# Tuning an antibody Fv against a Myb-like DNA-binding protein

The target is a Myb-like DNA-binding domain-containing protein from Melghirimyces algeriensis, possibly just one domain of it. The site is a mostly helical surface near the N-terminus, where aromatic and aliphatic side chains mix with charged ones.

Target sequence: MLSRPWRMEEDELLVKWVDRFRKMGMSRSETFEYIAEQLNRSAKACNERWNILRRSTHHYSGKKNDSSQKSRWKYMEEKLEANSQEIRQLIQENRRMREEMRFFEKMLLEEYQLLIRLLEQKQPKGRIHRL

Starting Fv: VH: QVQLQQSDAELVKPGASVKISCKASGYDFTLIDIHWVKQKPEQGLEWIGYIFPFLGKTKYNEKFKGKATLTADKSSSTAYMQLNSLTSEDSAVYFCKMFFLDYWGQGTTLTVSS VL: DIVMTQSQKFMSTSLGNRVSVTCKASQNVRSRLAWFQQKPGQSPKTLIYSSSSRFSGVPDRFTGSGSGTDFTLTINNVQSEDLAEYFCQQYTVYPYTFGGGTKLEIK

This is the structural model for those sequences.
Amino acid sequence: MLSRPWRMEEDELLVKWVDRFRKMGMSRSETFEYIAEQLNRSAKACNERWNILRRSTHHYSGKKNDSSQKSRWKYMEEKLEANSQEIRQLIQENRRMREEMRFFEKMLLEEYQLLIRLLEQKQPKGRIHRL
Amino acid sequence: QVQLQQSDAELVKPGASVKISCKASGYDFTLIDIHWVKQKPEQGLEWIGYIFPFLGKTKYNEKFKGKATLTADKSSSTAYMQLNSLTSEDSAVYFCKMFFLDYWGQGTTLTVSS
Amino acid sequence: DIVMTQSQKFMSTSLGNRVSVTCKASQNVRSRLAWFQQKPGQSPKTLIYSSSSRFSGVPDRFTGSGSGTDFTLTINNVQSEDLAEYFCQQYTVYPYTFGGGTKLEIK
Repeated sequence: MLSRPWRMEEDELLVKWVDRFRKMGMSRSETFEYIAEQLNRSAKACNERWNILRRSTHHYSGKKNDSSQKSRWKYMEEKLEANSQEIRQLIQENRRMREEMRFFEKMLLEEYQLLIRLLEQKQPKGRIHRL
Repeated sequence: QVQLQQSDAELVKPGASVKISCKASGYDFTLIDIHWVKQKPEQGLEWIGYIFPFLGKTKYNEKFKGKATLTADKSSSTAYMQLNSLTSEDSAVYFCKMFFLDYWGQGTTLTVSS
Repeated sequence: DIVMTQSQKFMSTSLGNRVSVTCKASQNVRSRLAWFQQKPGQSPKTLIYSSSSRFSGVPDRFTGSGSGTDFTLTINNVQSEDLAEYFCQQYTVYPYTFGGGTKLEIK
């Protein structure tokens, strides 16, 4: 069963913490166990996510790439860009749905203000203040 | 440079509460966890717990549950530790620190006198 | 709780000597063991983490070794500024626990 989706902020933290802890000399297993504890995820999930992010970018360090590794990383960058485009499209769709929700919210506020006016007709003094 | 600046020493009566602050500068406050450590005079160190401001997550040493409450204010980059129902056993120097980094606060001396 | 024992509370040595501070865990803590230095009137400073990895800016004369339950901090070519108390800490299992400390004196 898949865990919850990774947020951009979690990806950023994962990359930065892995880099920091590796420079400090922590083992790979210790690093992912610690990050997993802090993010409320499994160490396996953190390791898998980091491998995805590493393949898609050139953020890992401490390894000297030969030409075959550079070609592999370039290929993974292209794949990540395609996925990023899909994510951006979903974000745009989400924003559109949020704009539709704002319109609905405005309609509800107008109905609420009408209700307040009706209540004021029944209570000429001590009226309810509108928003 | 990274700095952890703690609030000034406190002298308080038994039964009171105190809130010790730890302000972080020179590093992204949301990318660290803040650990709290108790040191009694000429004694060893005791780990109290941590707060991870990114998620608002806390973890406590069971010994300090109910005694200590850890909070954080991201906008001021400040972590707080509140100690309740103070007794003479709570008289100590309290440190905040970043995990795995040599960035300990200067310590806050708490004196609980009857 | 994992008990961390530093059996030597006091050690005395001379400049230039080699000294070893020991730390024993009541259970296997693998290599998740740190060493701290605390000079009189100061906050602790991290020396070693992951049993043997030196923290940034720590001189090469400080070395850590061990795994499992038996750990050693070795200070080679002891300098006058090494006058301090040394603590071990495990961070394998909550709650994290510290050794009782070893005070190093320089003759």

Numbering is sequential along each chain. All structures and binding outcomes here are predictions, with no affinity measurements behind them. Each candidate was compared with the parent sequence, meaning the best design up to that point.

## 1. Heavy-chain K57R/F99V, light-chain R32T

Predicted affinity fell, and the starting sequence remained the parent. Heavy-chain K57 had hydrogen-bonded to target N40 and the E37 backbone, while heavy-chain F99 lay against target Y34. Light-chain R32 had formed salt bridges with target E30 and E33, which neutral threonine cannot do. The candidate gave no reliable pose, so the cause was uncertain.

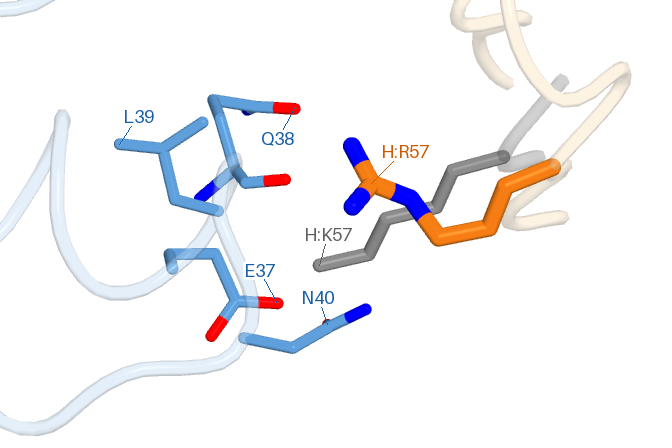
Heavy-chain K57R overlaid near target E37, Q38, L39 and N40, with the old side chain gray, the new one orange and target residues blue. Throughout, dashed lines are the polar contacts of just the one model drawn; the discussion ignores those that don't recur across predictions.

## 2. Heavy-chain L31D/F99D/F100P/L101E

This set was predicted to weaken binding and was dropped. In the parent, heavy-chain L31 had rested on target L13 and K16, and the CDR-H3 phenylalanines had covered target Y34, M24 and M26. Heavy-chain L101 had only grazed target R20 and M24. No dependable complex emerged, but adding so much negative charge at largely nonpolar contacts may have been costly.

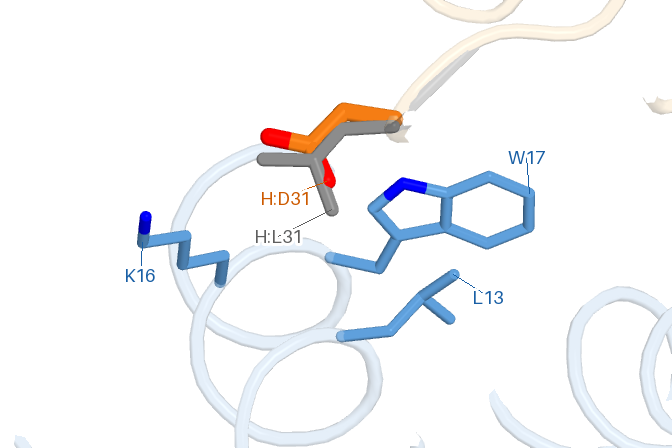
Heavy-chain L31D overlaid beside target L13, K16 and W17.

## 3. Heavy-chain D33P/L55N/F99E, light-chain V93S

The modelled interaction got weaker, leaving the parent unchanged. Heavy-chain D33 had hydrogen-bonded to target Y34 and Q38, and heavy-chain L55 had leaned on target L39. Light-chain V93 had made no lasting contact. Losing the heavy-chain F99 ring was again a suspect, though the new pose was too uncertain to confirm it.

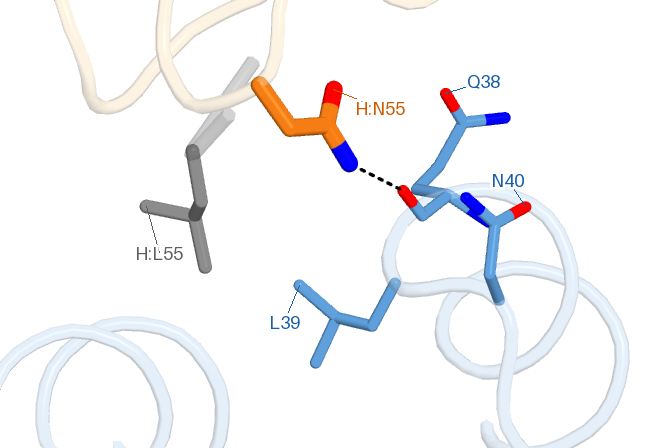
Heavy-chain L55N with target Q38, L39 and N40.

## 4. Heavy-chain L31Y/I32L/L55N, light-chain Y94H

Predicted affinity rose, and this candidate became the parent sequence. In CDR-H1, Y31 kept leucine's packing on target L13 and K16 and its backbone hydrogen bond to W17, while adding a hydrogen bond to target E12. Neighbouring position 32 went from brushing target W17 to having no stable contact.

Heavy-chain N55 traded packing on target L39 for a hydrogen bond to the Q38 backbone. Light-chain H94 stayed against target E37 and now hydrogen-bonded to it as well. The added polar contacts plausibly helped, but no single mutation could be credited.

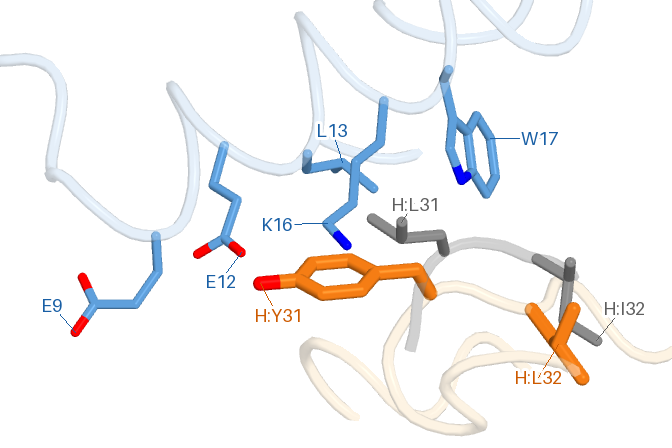
Heavy-chain L31Y/I32L overlaid near target E9, E12, L13, K16 and W17.

## 5. Heavy-chain F100P

Predicted affinity was essentially unchanged, so the mutation was not kept. Phenylalanine had contacted target M24 and M26, whereas proline sat against W17, R20 and F21, with a backbone hydrogen bond to R20. Elsewhere, heavy-chain D33 gained a hydrogen bond to target Q38, heavy-chain K57 lost its packing on that residue, and light-chain H94 lost its bond to target E37. These gains and losses apparently cancelled.

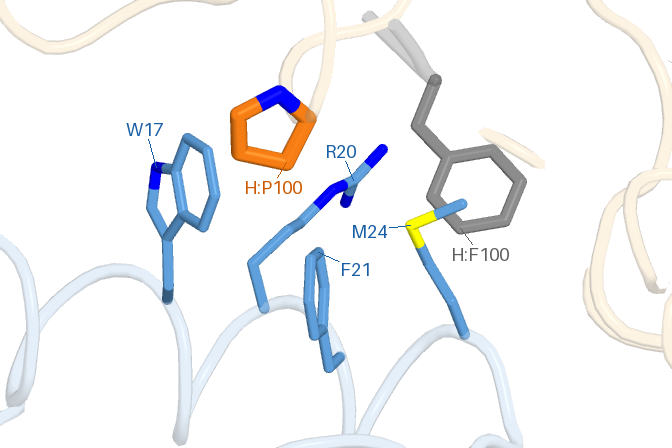
Heavy-chain F100P overlaid among target W17, R20, F21 and M24.

## 6. Heavy-chain F54L/F99R, light-chain Y49D/S56R

The modelled interaction got much weaker, and the candidate was discarded. Every aromatic replaced here had touched the target: heavy-chain F54 at E9, E10 and L39, heavy-chain F99 at Y34, and light-chain Y49 at M24. Light-chain S56 had no persistent partner. Removing those rings together probably cost too much packing, though there was no trustworthy pose to inspect.

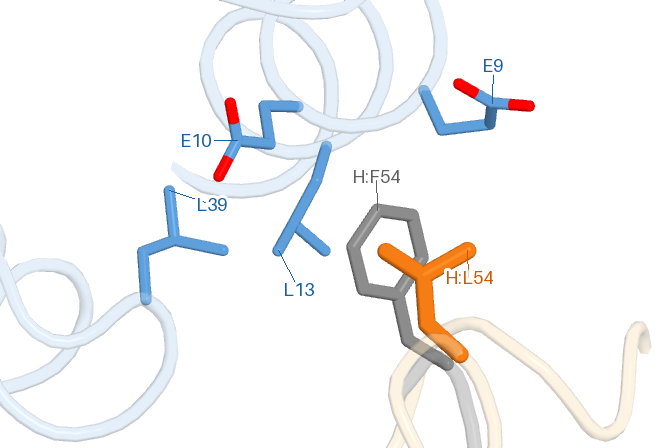
Heavy-chain F54L beside target E9, E10, L13 and L39.

## 7. Heavy-chain Y31F/F99L, light-chain S50Y

These mutations were predicted to weaken binding, so the parent stayed. Heavy-chain Y31F removed the hydroxyl available to target E12, and F99L took away the ring beside target Y34. Light-chain S50Y put a bulky residue where serine had hydrogen-bonded to target E30. With the complex unresolved, these possible costs could not be separated.

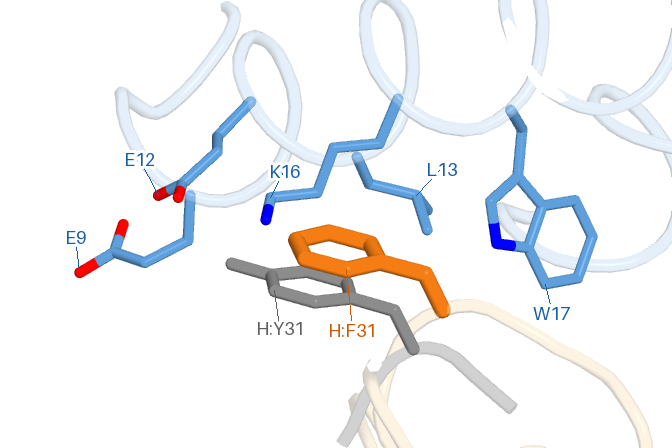
Heavy-chain Y31F overlaid near target E9, E12, L13, K16 and W17.

## 8. Heavy-chain F54N

Predicted affinity fell, and phenylalanine was retained. This CDR-H2 ring had lain across target E9, E10 and L39. Asparagine yielded no reliable pose, but as the only change it was informative. Despite the nearby glutamates, the position seemed to need a broad nonpolar surface, which can pack on leucine and on the carbon stems of acidic side chains.

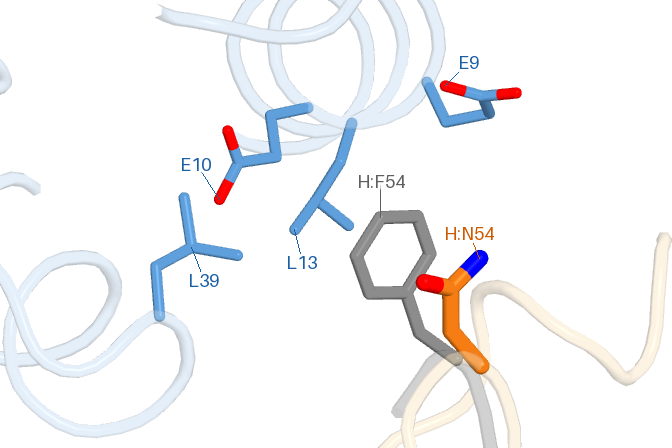
Heavy-chain F54N overlaid beside target E9, E10, L13 and L39.

## 9. Heavy-chain F99D, light-chain R32L/S56T

Predicted affinity dropped sharply, and nothing was carried forward. The parent's heavy-chain F99 had packed against target Y34, and its light-chain R32 had rested on target E30 while pairing with E33. Light-chain S56 had not engaged the target. No convincing complex formed, possibly because an aromatic contact and a salt bridge were given up together.

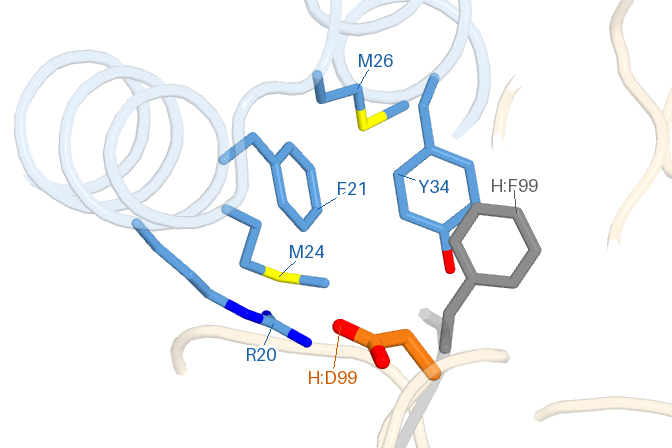
Heavy-chain F99D overlaid near target R20, F21, M24, M26 and Y34.

## 10. Heavy-chain D33P/F100P/L101E, light-chain S56K

The modelled interaction got stronger, making this the new parent sequence. Heavy-chain D33 had contacted target W17 and Y34 and formed a salt bridge with R20. Its replacement, proline, packed on target Q38, and the R20 salt bridge passed to heavy-chain E101, where leucine had merely packed on R20 and M24.

Heavy-chain P100 kept phenylalanine's contacts with target M24 and M26 and added F21 and Y34. Heavy-chain Y31 and L32 settled onto target W17, although Y31 lost its bond to E12, and the heavy-chain F99 backbone hydrogen-bonded to target Y34. Light-chain position 56 still had no steady partner.

F100P alone had been neutral, so the gain presumably needed the other changes. Moving the acid from position 33 to 101 may have allowed closer nonpolar packing while keeping target R20 paired. All these heavy-chain mutations had also appeared in candidates predicted to be weaker, each lacking F99.

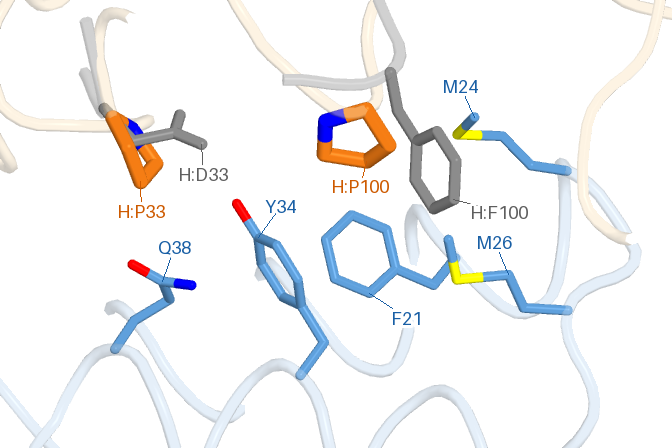
Heavy-chain F100P/D33P overlaid among target F21, M24, M26, Y34 and Q38.

## 11. Light-chain Y49F

Removing this framework hydroxyl was predicted to strengthen binding, and the mutation joined the parent. Tyrosine had packed on target M24 and hydrogen-bonded to its backbone. Phenylalanine gave up that bond but spread across M24, G25 and M26, suggesting that this methionine-rich loop preferred a plain nonpolar ring. Heavy-chain L32 also reached target Y34, while heavy-chain K57 lost its packing on target Q38.

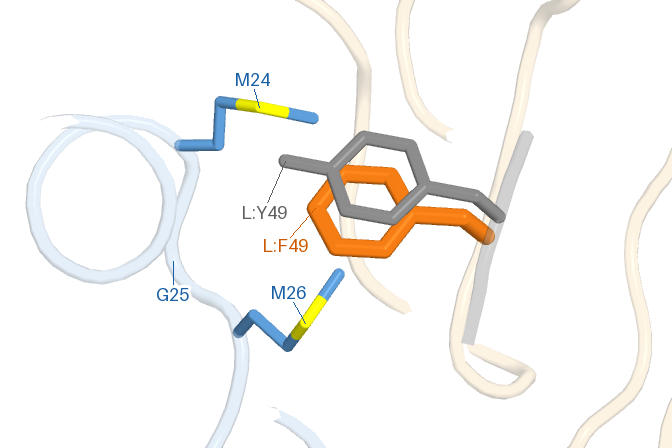
Light-chain Y49F against target M24, G25 and M26.

## 12. Heavy-chain L32I/P100K, light-chain R32I/R54K

The modelled interaction weakened greatly, and the parent was kept. Heavy-chain I32 only skimmed target W17 and R20, where leucine had packed on W17 and Y34. Heavy-chain K100 gained a salt bridge to target E30 and still touched M26, but lost F21, M24 and Y34.

Light-chain I32 stayed on target E30 without arginine's salt bridge to E33, and light-chain position 54 had no steady contact either way. The new charge pair apparently could not offset the combined losses.

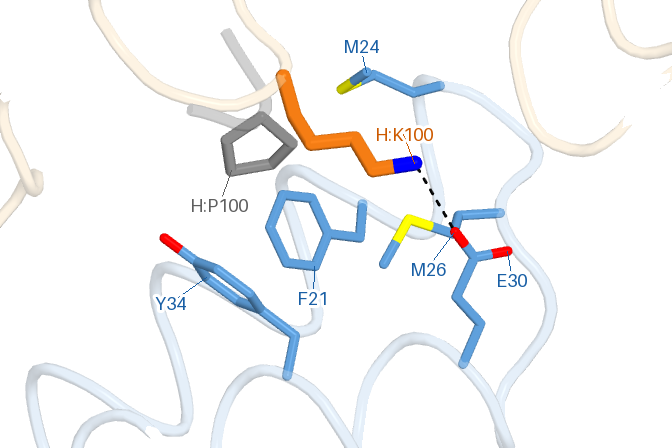
Heavy-chain P100K with target F21, M24, M26, E30 and Y34.

## 13. Heavy-chain F99T

Predicted affinity fell steeply, so F99 stayed. Threonine hydrogen-bonded to target Y34, but phenylalanine had supplied both a backbone hydrogen bond and ring packing there. Heavy-chain L32 also lost target Y34, and heavy-chain P100 lost target M26. The ring therefore seemed to support its neighbours too, consistent with the weaker predictions for every earlier candidate that replaced it.

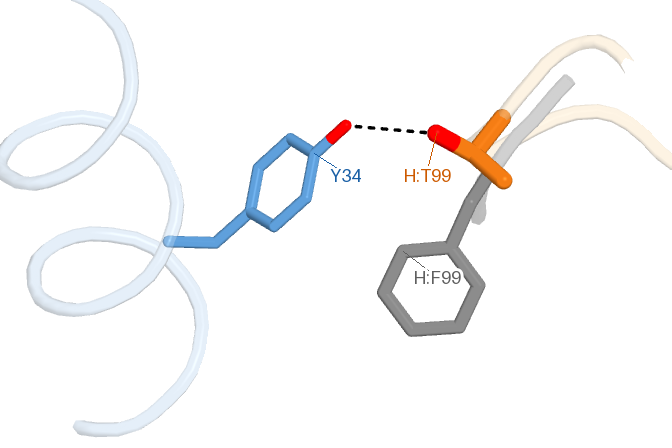
Heavy-chain F99T next to target Y34.

## 14. Heavy-chain G56D, light-chain S51A/S53N

This combination was predicted to strengthen binding and became the parent. In CDR-L2, S53 had scarcely reached target G25, whereas the longer N53 hydrogen-bonded to its backbone. That bond was the most visible explanation. Heavy-chain position 56 and light-chain position 51 made no steady contacts before or after, though indirect effects remained possible.

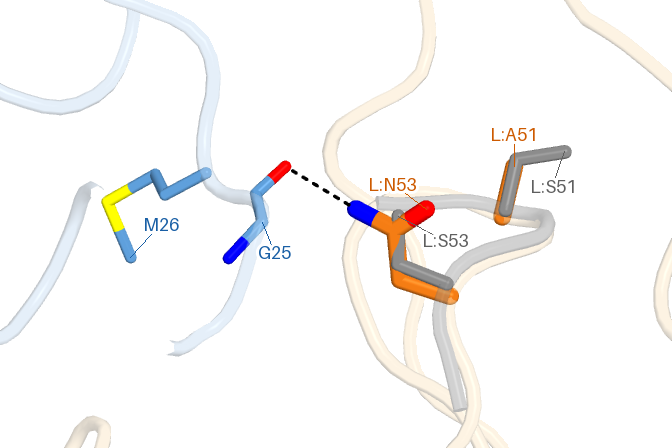
Light-chain S53N/S51A near target G25 and M26.

## 15. Heavy-chain L32T

The modelled interaction became far weaker, and the mutation was rejected. Leucine had spanned target W17 and Y34, while threonine just brushed R20. Heavy-chain Y31 lost its packing on target W17, and heavy-chain P100 lost target Y34. Heavy-chain D28 gained a salt bridge to target K16 and heavy-chain P33 reached target W17, without rescuing the prediction. Like isoleucine, threonine branches close to the backbone and probably lacked leucine's reach.

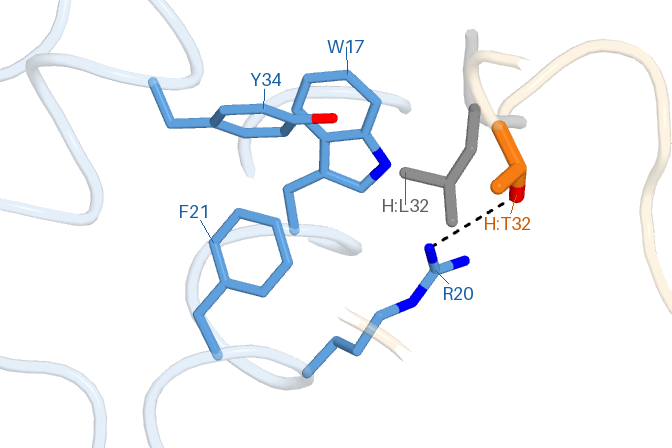
Heavy-chain L32T among target W17, R20, F21 and Y34.

## The resulting design

Candidate 14 was the best overall, with a confidently modelled interface and much higher predicted affinity than the start. It carried heavy-chain L31Y/I32L/D33P/L55N/G56D/F100P/L101E and light-chain Y49F/S51A/S53N/S56K/Y94H.

Final Fv: VH: QVQLQQSDAELVKPGASVKISCKASGYDFTYLPIHWVKQKPEQGLEWIGYIFPFNDKTKYNEKFKGKATLTADKSSSTAYMQLNSLTSEDSAVYFCKMFPEDYWGQGTTLTVSS VL: DIVMTQSQKFMSTSLGNRVSVTCKASQNVRSRLAWFQQKPGQSPKTLIFSASNRFKGVPDRFTGSGSGTDFTLTINNVQSEDLAEYFCQQYTVHPYTFGGGTKLEIK

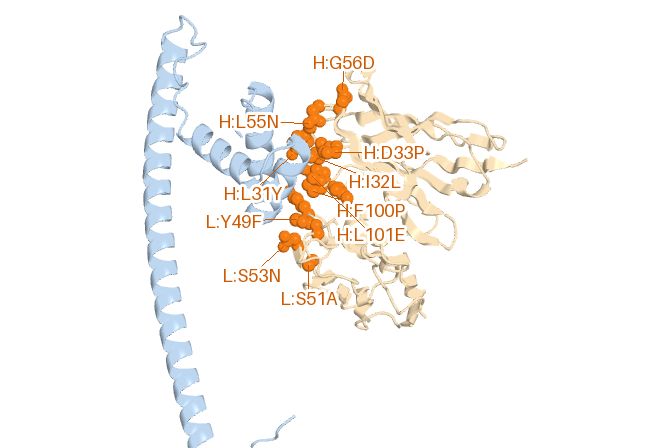
The final complex, with the target pale blue, the binder pale orange and side chains that differ from the start as orange spheres.

## What this target wants

The predictions favored close nonpolar packing around target W17 and Y34. Heavy-chain F99 and L32 had the clearest support, with heavy-chain Y31, F52 and P100 extending the coverage to target L13, F21 and M26. They also favored phenylalanine at heavy-chain 54, against target L39, and at light-chain 49, against the methionine loop.

Around that core, the preferred model matched charges: heavy-chain E101 with target R20, and light-chain R30 and R32 with the acidic E30/E33 patch. Hydrogen bonds ran from heavy-chain Y50, N55 and K57 and light-chain H94 to the target's E37–N40 stretch, and from light-chain N53 to target G25. None of these polar residues was tested alone.

The predictions argued against small polar residues at heavy-chain 32, 54 and 99 and, less directly, against lysine at heavy-chain 100 or losing light-chain R32. A new hydrogen bond or salt bridge did not pay off in the models when it came at the expense of core packing.